# Reshaping a minibinder against a B30.2/SPRY domain

The target is a B30.2/SPRY domain-containing protein from the elephant shark, Callorhinchus milii. Its binding site consists mostly of loops. Tyr22, Tyr34, Phe36, Phe50 and Trp91 offer aromatic surfaces, while Asp76 and Asp78 form an acidic patch near Tyr149.

Target sequence: MRRVISPAPAAMTLDPSTANPYLTLNEELTSAQYSFSPRQRPDSPRRFDFCACVLGSERISSGRHYWEVEVGGQTDWDIGVASADSDCLGWIVMTPENGFYTFGHVEEARVGVYVDHEVGQVSFYSADSGCHLHTLNGCFSGPLLPFYYPSADTTAPPLTLCHH

The starting binder has 68 residues and two helices: RLSPEEIEEAMEQPIDRIEKEIQYAERYLEESGEKSEELIERLEELEERKERMMEQFEEFKKKQKEKQ

Backbone model:
Amino acid sequence: MRRVISPAPAAMTLDPSTANPYLTLNEELTSAQYSFSPRQRPDSPRRFDFCACVLGSERISSGRHYWEVEVGGQTDWDIGVASADSDCLGWIVMTPENGFYTFGHVEEARVGVYVDHEVGQVSFYSADSGCHLHTLNGCFSGPLLPFYYPSADTTAPPLTLCHH
Amino acid sequence: RLSPEEIEEAMEQPIDRIEKEIQYAERYLEESGEKSEELIERLEELEERKERMMEQFEEFKKKQKEKQ
Repeated sequence: MRRVISPAPAAMTLDPSTANPYLTLNEELTSAQYSFSPRQRPDSPRRFDFCACVLGSERISSGRHYWEVEVGGQTDWDIGVASADSDCLGWIVMTPENGFYTFGHVEEARVGVYVDHEVGQVSFYSADSGCHLHTLNGCFSGPLLPFYYPSADTTAPPLTLCHH
Repeated sequence: RLSPEEIEEAMEQPIDRIEKEIQYAERYLEESGEKSEELIERLEELEERKERMMEQFEEFKKKQKEKQ
């Protein structure tokens, strides 16, 4: 089922210019972990200043895309996509109206994110079982960027982008 | 587009998340036995942010009742 519907998983990376100071990114830009000791980072108009979130480097402007994320053993995470023109300042109400297409707060270790830009679909799957978890629909008039909001539990494993 | 109930749920999620962030920070402070200025400042910031979020959430709910 999964192979017939989904494209092959992409190797995504994180955009450090968008990372909130309370997130530590690894050198490969594939993992993000919350820390109470904020990192000093250059000012950036695209940096989240309130929410401990980070965006992916890939711009999704057309076509179908699929990638997988290890979200760890906690449930206080959100992943998905955000419109490239979405506001990163202040607290974020994560709704499609505000440009956010996200999913979280479930017991899963690995989640697949699927985007069909032309159809306006963002879908989420259990990467282990291939089961469909959730779908959001919208009208995408511009690029989308992957979005990651890891757990704030500093003892949890980091949120990790799966490279296969 | 989104119903008022769906917007309300979307507003509750960041409040629930910041409450967990506070709980994790308090647990760390208690278990480590060390008070760092950075951790105390973070806790104060988180509490202040939570208060603002809760005020906005209550104002949203008030406006929805006035529409009915």

Every structure and binding outcome here comes from computation, not from experiment. Each mutant is built on the best design so far, and mutations always refer to the binder.

## The acidic patch and Trp91

The first mutant combines p.Arg17Ala and p.Gln56Met. On helix 1, Arg17 forms a salt bridge with the target's Asp78 and hydrogen bonds to Tyr149 and the backbone of Asp76 and Pro150. On helix 2, Gln56 hydrogen bonds to the target's Trp91. Against the starting design, the computed outcome is flat for binding, so neither mutation is kept. Ala17 only grazes Tyr149, and Met56 rests on Trp91. A new salt bridge from the binder's Lys20 to Asp76 may offset the lost arginine.

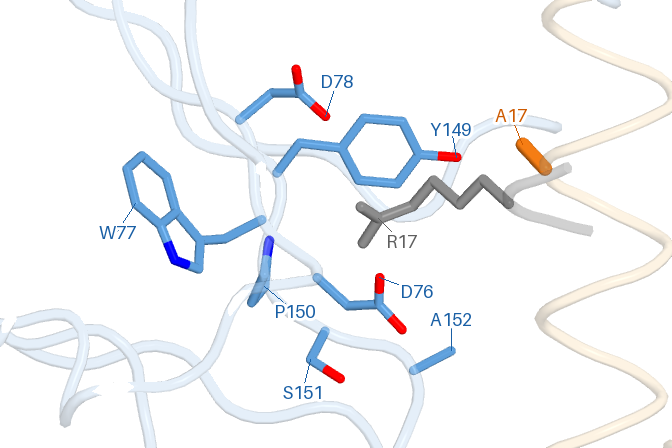
Close-up of p.Arg17Ala near the target's Asp76, Asp78 and Tyr149, with the old side chain gray, the new one orange and target residues blue. These views use one predicted model apiece and draw its polar contacts as dashes; the text follows the consensus of the predictions, so the two can differ.

Next, p.Arg17Gln alters the same arginine, alongside p.Glu38Met, where the helix 2 glutamate brushes the target's Ser37 and Pro38. In predicted binding, the advantage goes to the starting design. Met38 settles against those residues, but Gln17 keeps only its packing on Tyr149. The lost charge may matter here because no replacement salt bridge appears.

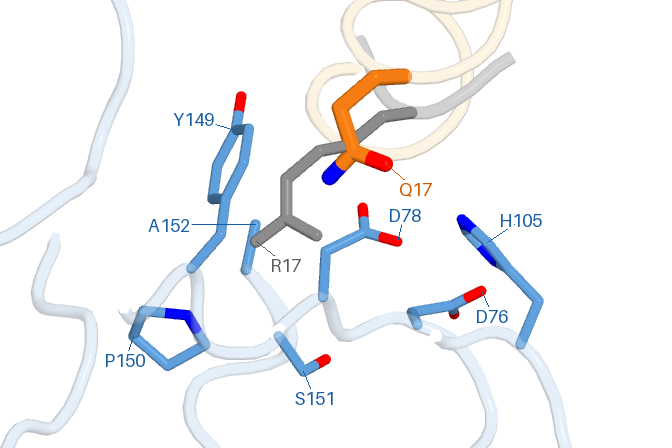
The p.Arg17Gln mutation near the target's Asp76, Asp78 and Tyr149.

On helix 2, p.Glu45Trp replaces a residue with no stable contact, and p.Met53Lys replaces one lying against the target's Trp91. With both in place, the binder is predicted to hold more loosely. Trp45 reaches the target's Phe50 and Lys53 still meets Trp91, but the binder's Gln56 lets go of that ring. Lysine may cover it less well than methionine does.

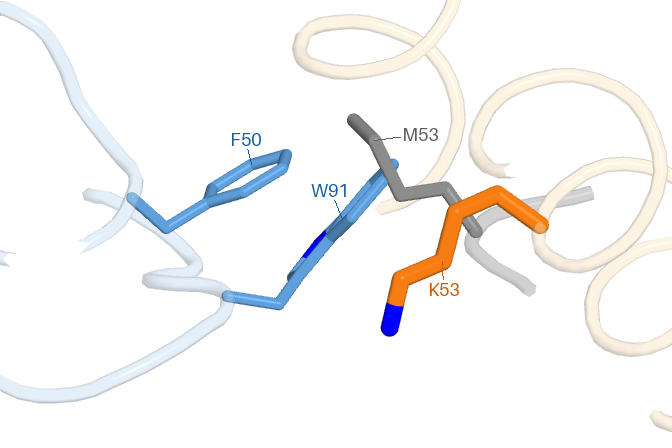
The p.Met53Lys mutation with the target's Phe50 and Trp91.

Helix 1 then receives p.Gln13Arg and p.Ala25Val. Gln13 skims the target's Asp78, Met94 and His105, while Ala25 sits on its Phe36. With these mutations, modelled binding improves, and this becomes the best design so far. Arg13 forms a salt bridge with Asp78 and a hydrogen bond with His105, and Val25 stays on Phe36. Either charge pairing or a larger nonpolar side chain could account for the gain.

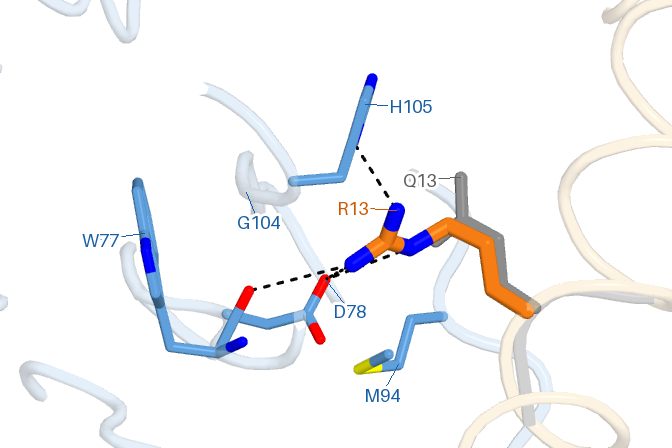
The p.Gln13Arg mutation near the target's Trp77, Asp78 and His105.

## The N-terminus and the face of helix 1

The pair p.Leu2Thr and p.Ile18His changes a loop leucine touching the target's Thr95 and Pro96, and a helix isoleucine touching its Phe50. The computed outcome is positive for binding, and both are carried forward. Thr2 lies lightly near Glu97 and His18 hardly reaches Phe50, so their own contacts do not explain the gain. The binder's Arg42 now packs against Phe50, which may contribute.

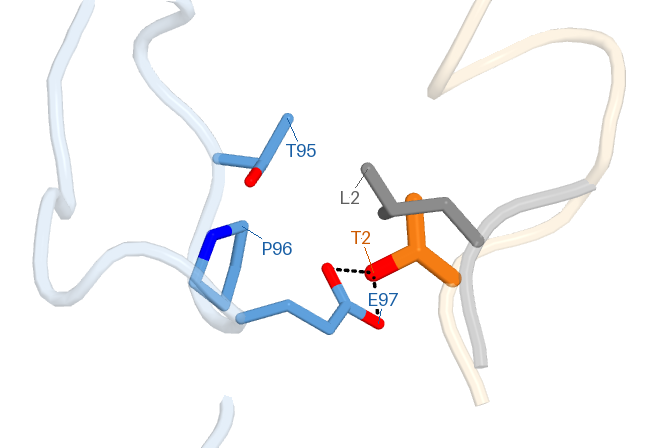
The p.Leu2Thr mutation beside the target's Thr95, Pro96 and Glu97.

In p.Arg1Phe with p.Glu21Asp, the arginine has no lasting contact, whereas Glu21 hydrogen bonds to the target's Tyr34 and lies against Ala152. Predicted binding gives a large advantage to the best design so far. Phe1 finds no partner, Asp21 retains only Ala152, and the binder's Arg42 leaves Phe50. Aspartate, one carbon shorter, probably cannot reach the Tyr34 hydroxyl.

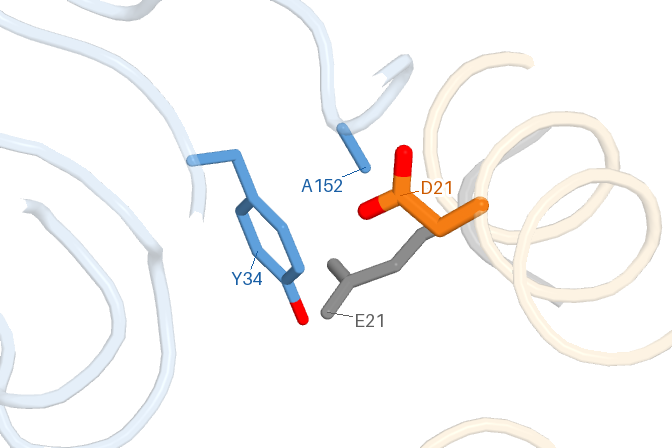
The p.Glu21Asp mutation with the target's Tyr34 and Ala152.

Another mutant joins p.Met11Asp to p.Lys20Ser. Met11 just reaches the target's Val93, and Lys20 leans on its Asp76. The binder is now expected to bind far more weakly. The model finds no reliable placement, so new contacts cannot be read. Adding an acid and removing a base plausibly suits an acidic site poorly.

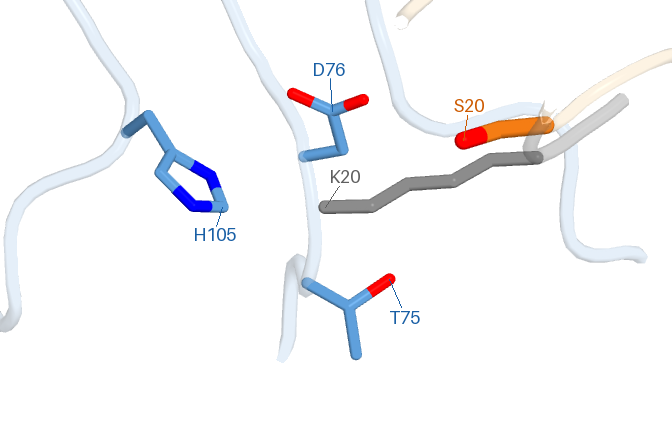
The p.Lys20Ser mutation near the target's Thr75, Asp76 and His105.

## Around Tyr22, Phe36 and Phe50

On helix 2, p.Leu39Val and p.Leu46Tyr replace leucines that cover, respectively, the target's Tyr22 and Phe36, and its Phe50. Making them would probably compromise binding severely, according to the model. The shorter Val39 loses Tyr22 and scarcely meets Phe36. Tyr46 hydrogen bonds to Tyr34 while the binder's Glu21 loses that partner, suggesting that the bulky ring displaces a useful interaction.

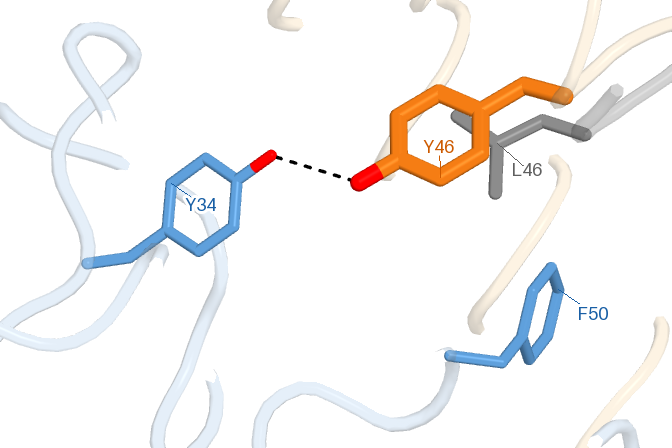
The p.Leu46Tyr mutation with the target's Tyr34 and Phe50.

The conservative pair p.Tyr28Phe and p.Arg49Lys alters a helix 1 contact with the target's Phe36 and a helix 2 contact with its Phe50. The computed outcome for binding is about even, and neither is adopted here. Phe28 stays on Phe36, and Lys49 spans Phe50 and Trp91. Added packing around Trp91 may be balanced by losses, including the contact between the binder's Leu39 and Tyr22.

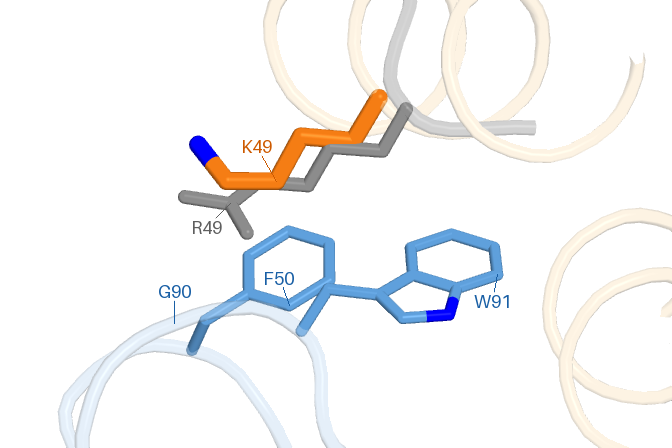
The p.Arg49Lys mutation near the target's Phe50, Gly90 and Trp91.

Next come p.Asp16Ser, at a helix 1 residue grazing the target's His105, and p.Leu39Met, at the leucine on its Tyr22 and Phe36. In predicted binding, the best design so far wins by a wide margin. The binder shifts, Ser16 touches nothing consistently, and Met39 keeps only Phe36. Its Arg13, Arg17 and Arg42 lose hydrogen bonds to the target's backbone. Leucine's shape may help to seat the helices.

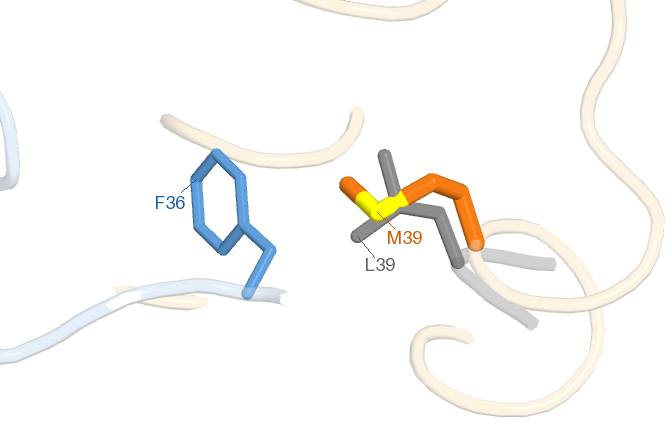
The p.Leu39Met mutation beside the target's Phe36, with the old binder laid onto the new pose.

## Helix 1 along Tyr149 and Ala152

The mutations p.Arg17Ile and p.Tyr24Leu replace an arginine now bridging the target's Asp76 and Asp78, and a tyrosine resting on its Ala152 and Asp153. Once they are made, modelled binding is much weaker. Ile17 only packs against Tyr149, while Leu24 meets Tyr34, Phe36 and Ala152. The added nonpolar contact apparently cannot make up for the lost polar ones.

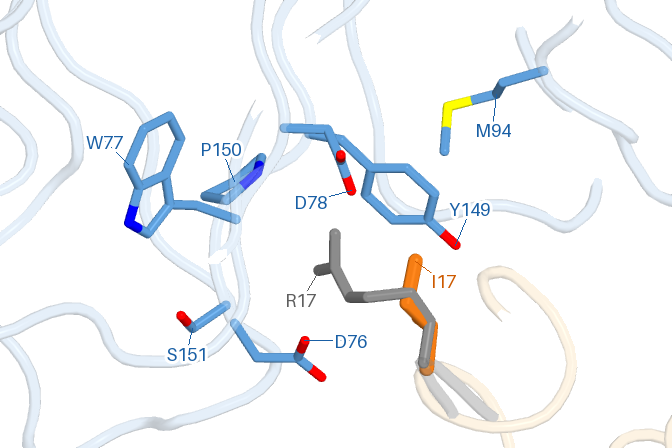
The p.Arg17Ile mutation near the target's Asp76, Asp78 and Tyr149.

With p.Arg17Asp, the same arginine's charge is reversed, while p.Tyr28Leu removes a ring from the target's Phe36. Predicted binding suffers greatly. The binder moves, Asp17 hydrogen bonds to Tyr149 and touches Ala152, and Leu28 has no steady partner. Repulsion from the acidic patch and lost aromatic packing are both plausible causes.

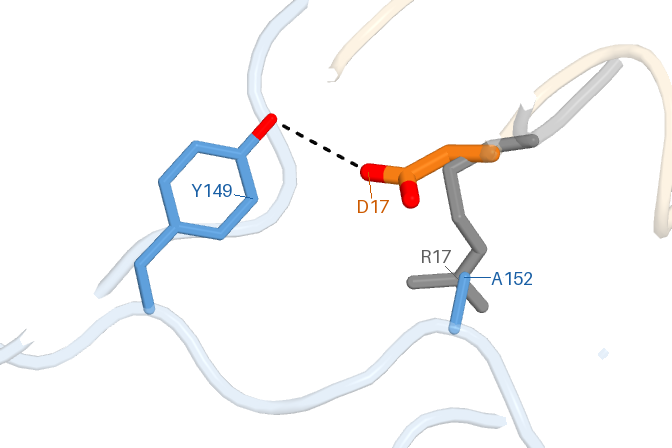
The p.Arg17Asp mutation with the target's Tyr149 and Ala152, the old binder laid onto the new pose.

## Both ends of the site

The pair p.Ala10Asp and p.Arg42Leu involves both helices. Ala10 skims the target's Val93, Met94 and Thr95. Arg42 lies against its Tyr22 and Phe50, hydrogen bonding to Tyr34 and the Phe50 backbone. The computed outcome is strongly negative for binding. No dependable complex emerges, so the cause is uncertain, but leucine cannot supply those hydrogen bonds and aspartate brings charge near nonpolar side chains.

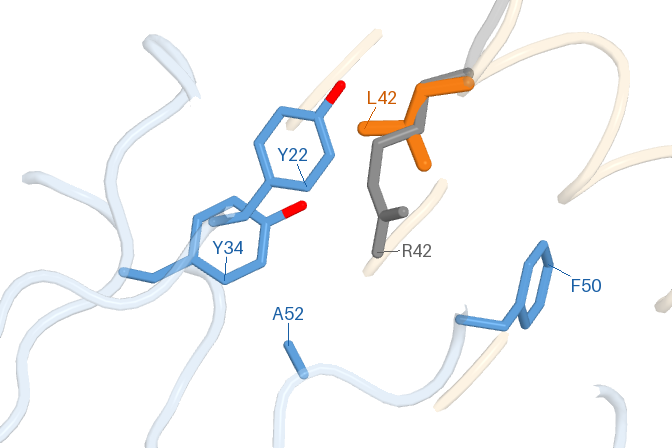
The p.Arg42Leu mutation among the target's Tyr22, Tyr34 and Phe50.

In p.Arg13His with p.Leu39Gln, the arginine engages the target's Asp78, His105 and Trp77 backbone, and the leucine covers its Tyr22 and Phe36. The predicted binding advantage stays with the best design so far. His13 trades the salt bridge for a hydrogen bond to Asp78, and Gln39 only brushes Phe36. Weaker charge pairing and poorer aromatic coverage may both contribute.

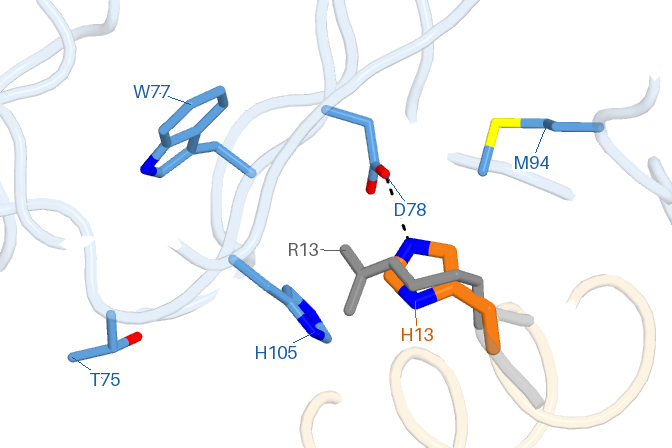
The p.Arg13His mutation near the target's Trp77, Asp78 and His105.

Then p.Met11Ile changes the methionine near the target's Val93, while p.Leu39Arg puts a charge at the leucine on its Tyr22 and Phe36. This binder is expected to hold far more loosely. Ile11 gains Trp91, and Arg39 keeps Phe36 and hydrogen bonds to Ser37, but the binder shifts and its Arg42 and Glu45 leave Phe50. Every replacement of Leu39 loses Tyr22, suggesting a need for leucine's fit, although none is tested alone.

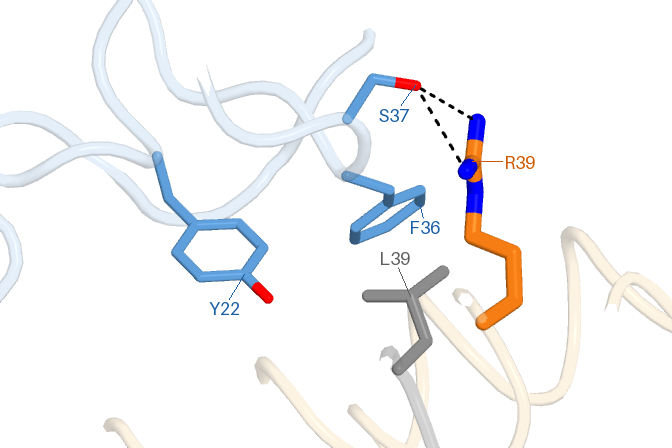
The p.Leu39Arg mutation with the target's Tyr22, Phe36 and Ser37.

The mutation p.Arg1Ser, at a residue without steady contacts, accompanies p.Arg49Lys, at the arginine on the target's Phe50. Modelled binding improves, and both are kept. Ser1 remains free, while Lys49 spans Phe50 and Trp91. The binder's Ile15 and His18 join it on Trp91, and His18 hydrogen bonds to Tyr149. This cluster may help, but similar packing accompanies the tie with p.Tyr28Phe, so lysine alone cannot be credited.

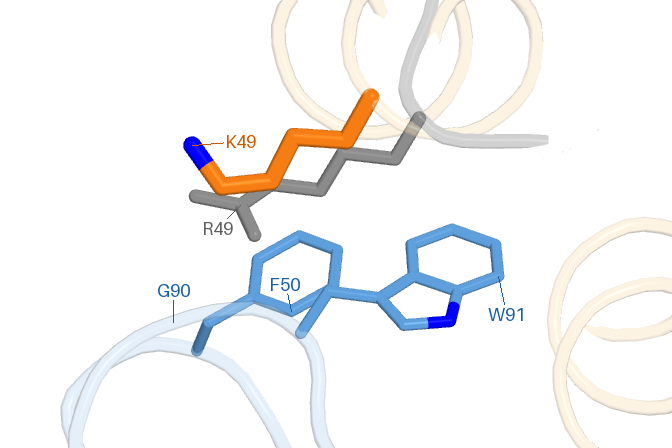
The p.Arg49Lys mutation beside the target's Phe50, Gly90 and Trp91.

## What this target wants

The overall best design carries p.Arg1Ser, p.Leu2Thr, p.Gln13Arg, p.Ile18His, p.Ala25Val and p.Arg49Lys. It is predicted to bind far better than the start, with a confidently modelled interface.

Final sequence: STSPEEIEEAMERPIDRHEKEIQYVERYLEESGEKSEELIERLEELEEKKERMMEQFEEFKKKQKEKQ

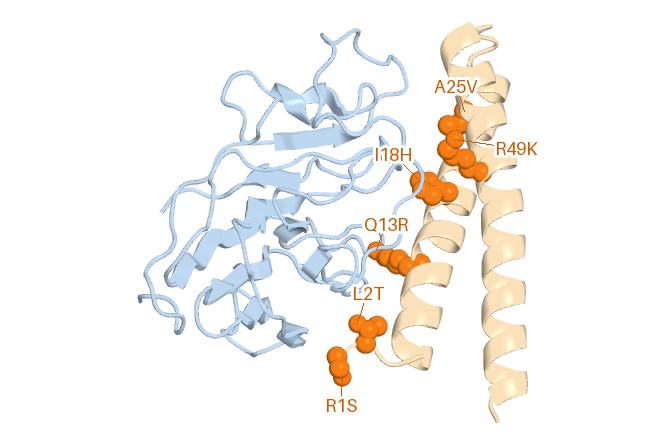
The whole final complex, with the target pale blue, the binder pale orange and side chains that differ from the start as orange spheres.

The predictions favor arginines at binder positions 13 and 17, pairing with the target's Asp78 and nearby backbone, although one mutant tolerates Ala17. They favor glutamate at 21, long enough to reach Tyr34, and arginine at 42, which combines packing with a hydrogen bond to the Phe50 backbone.

They also favor covering the target's aromatic rings. Leucine at 39 spans Tyr22 and Phe36, with valine at 25 and an aromatic residue at 28 also on Phe36. Leucine at 46, histidine at 18 and lysine at 49 meet Phe50, and the latter two join Pro14, Ile15 and Met53 on Trp91.

Because the mutations come in pairs, the cautions are inferences. The predictions argue against aspartate at binder positions 10, 11 or 17, shortening Glu21, replacing Leu39 or Arg42, and placing a bulky ring at 46.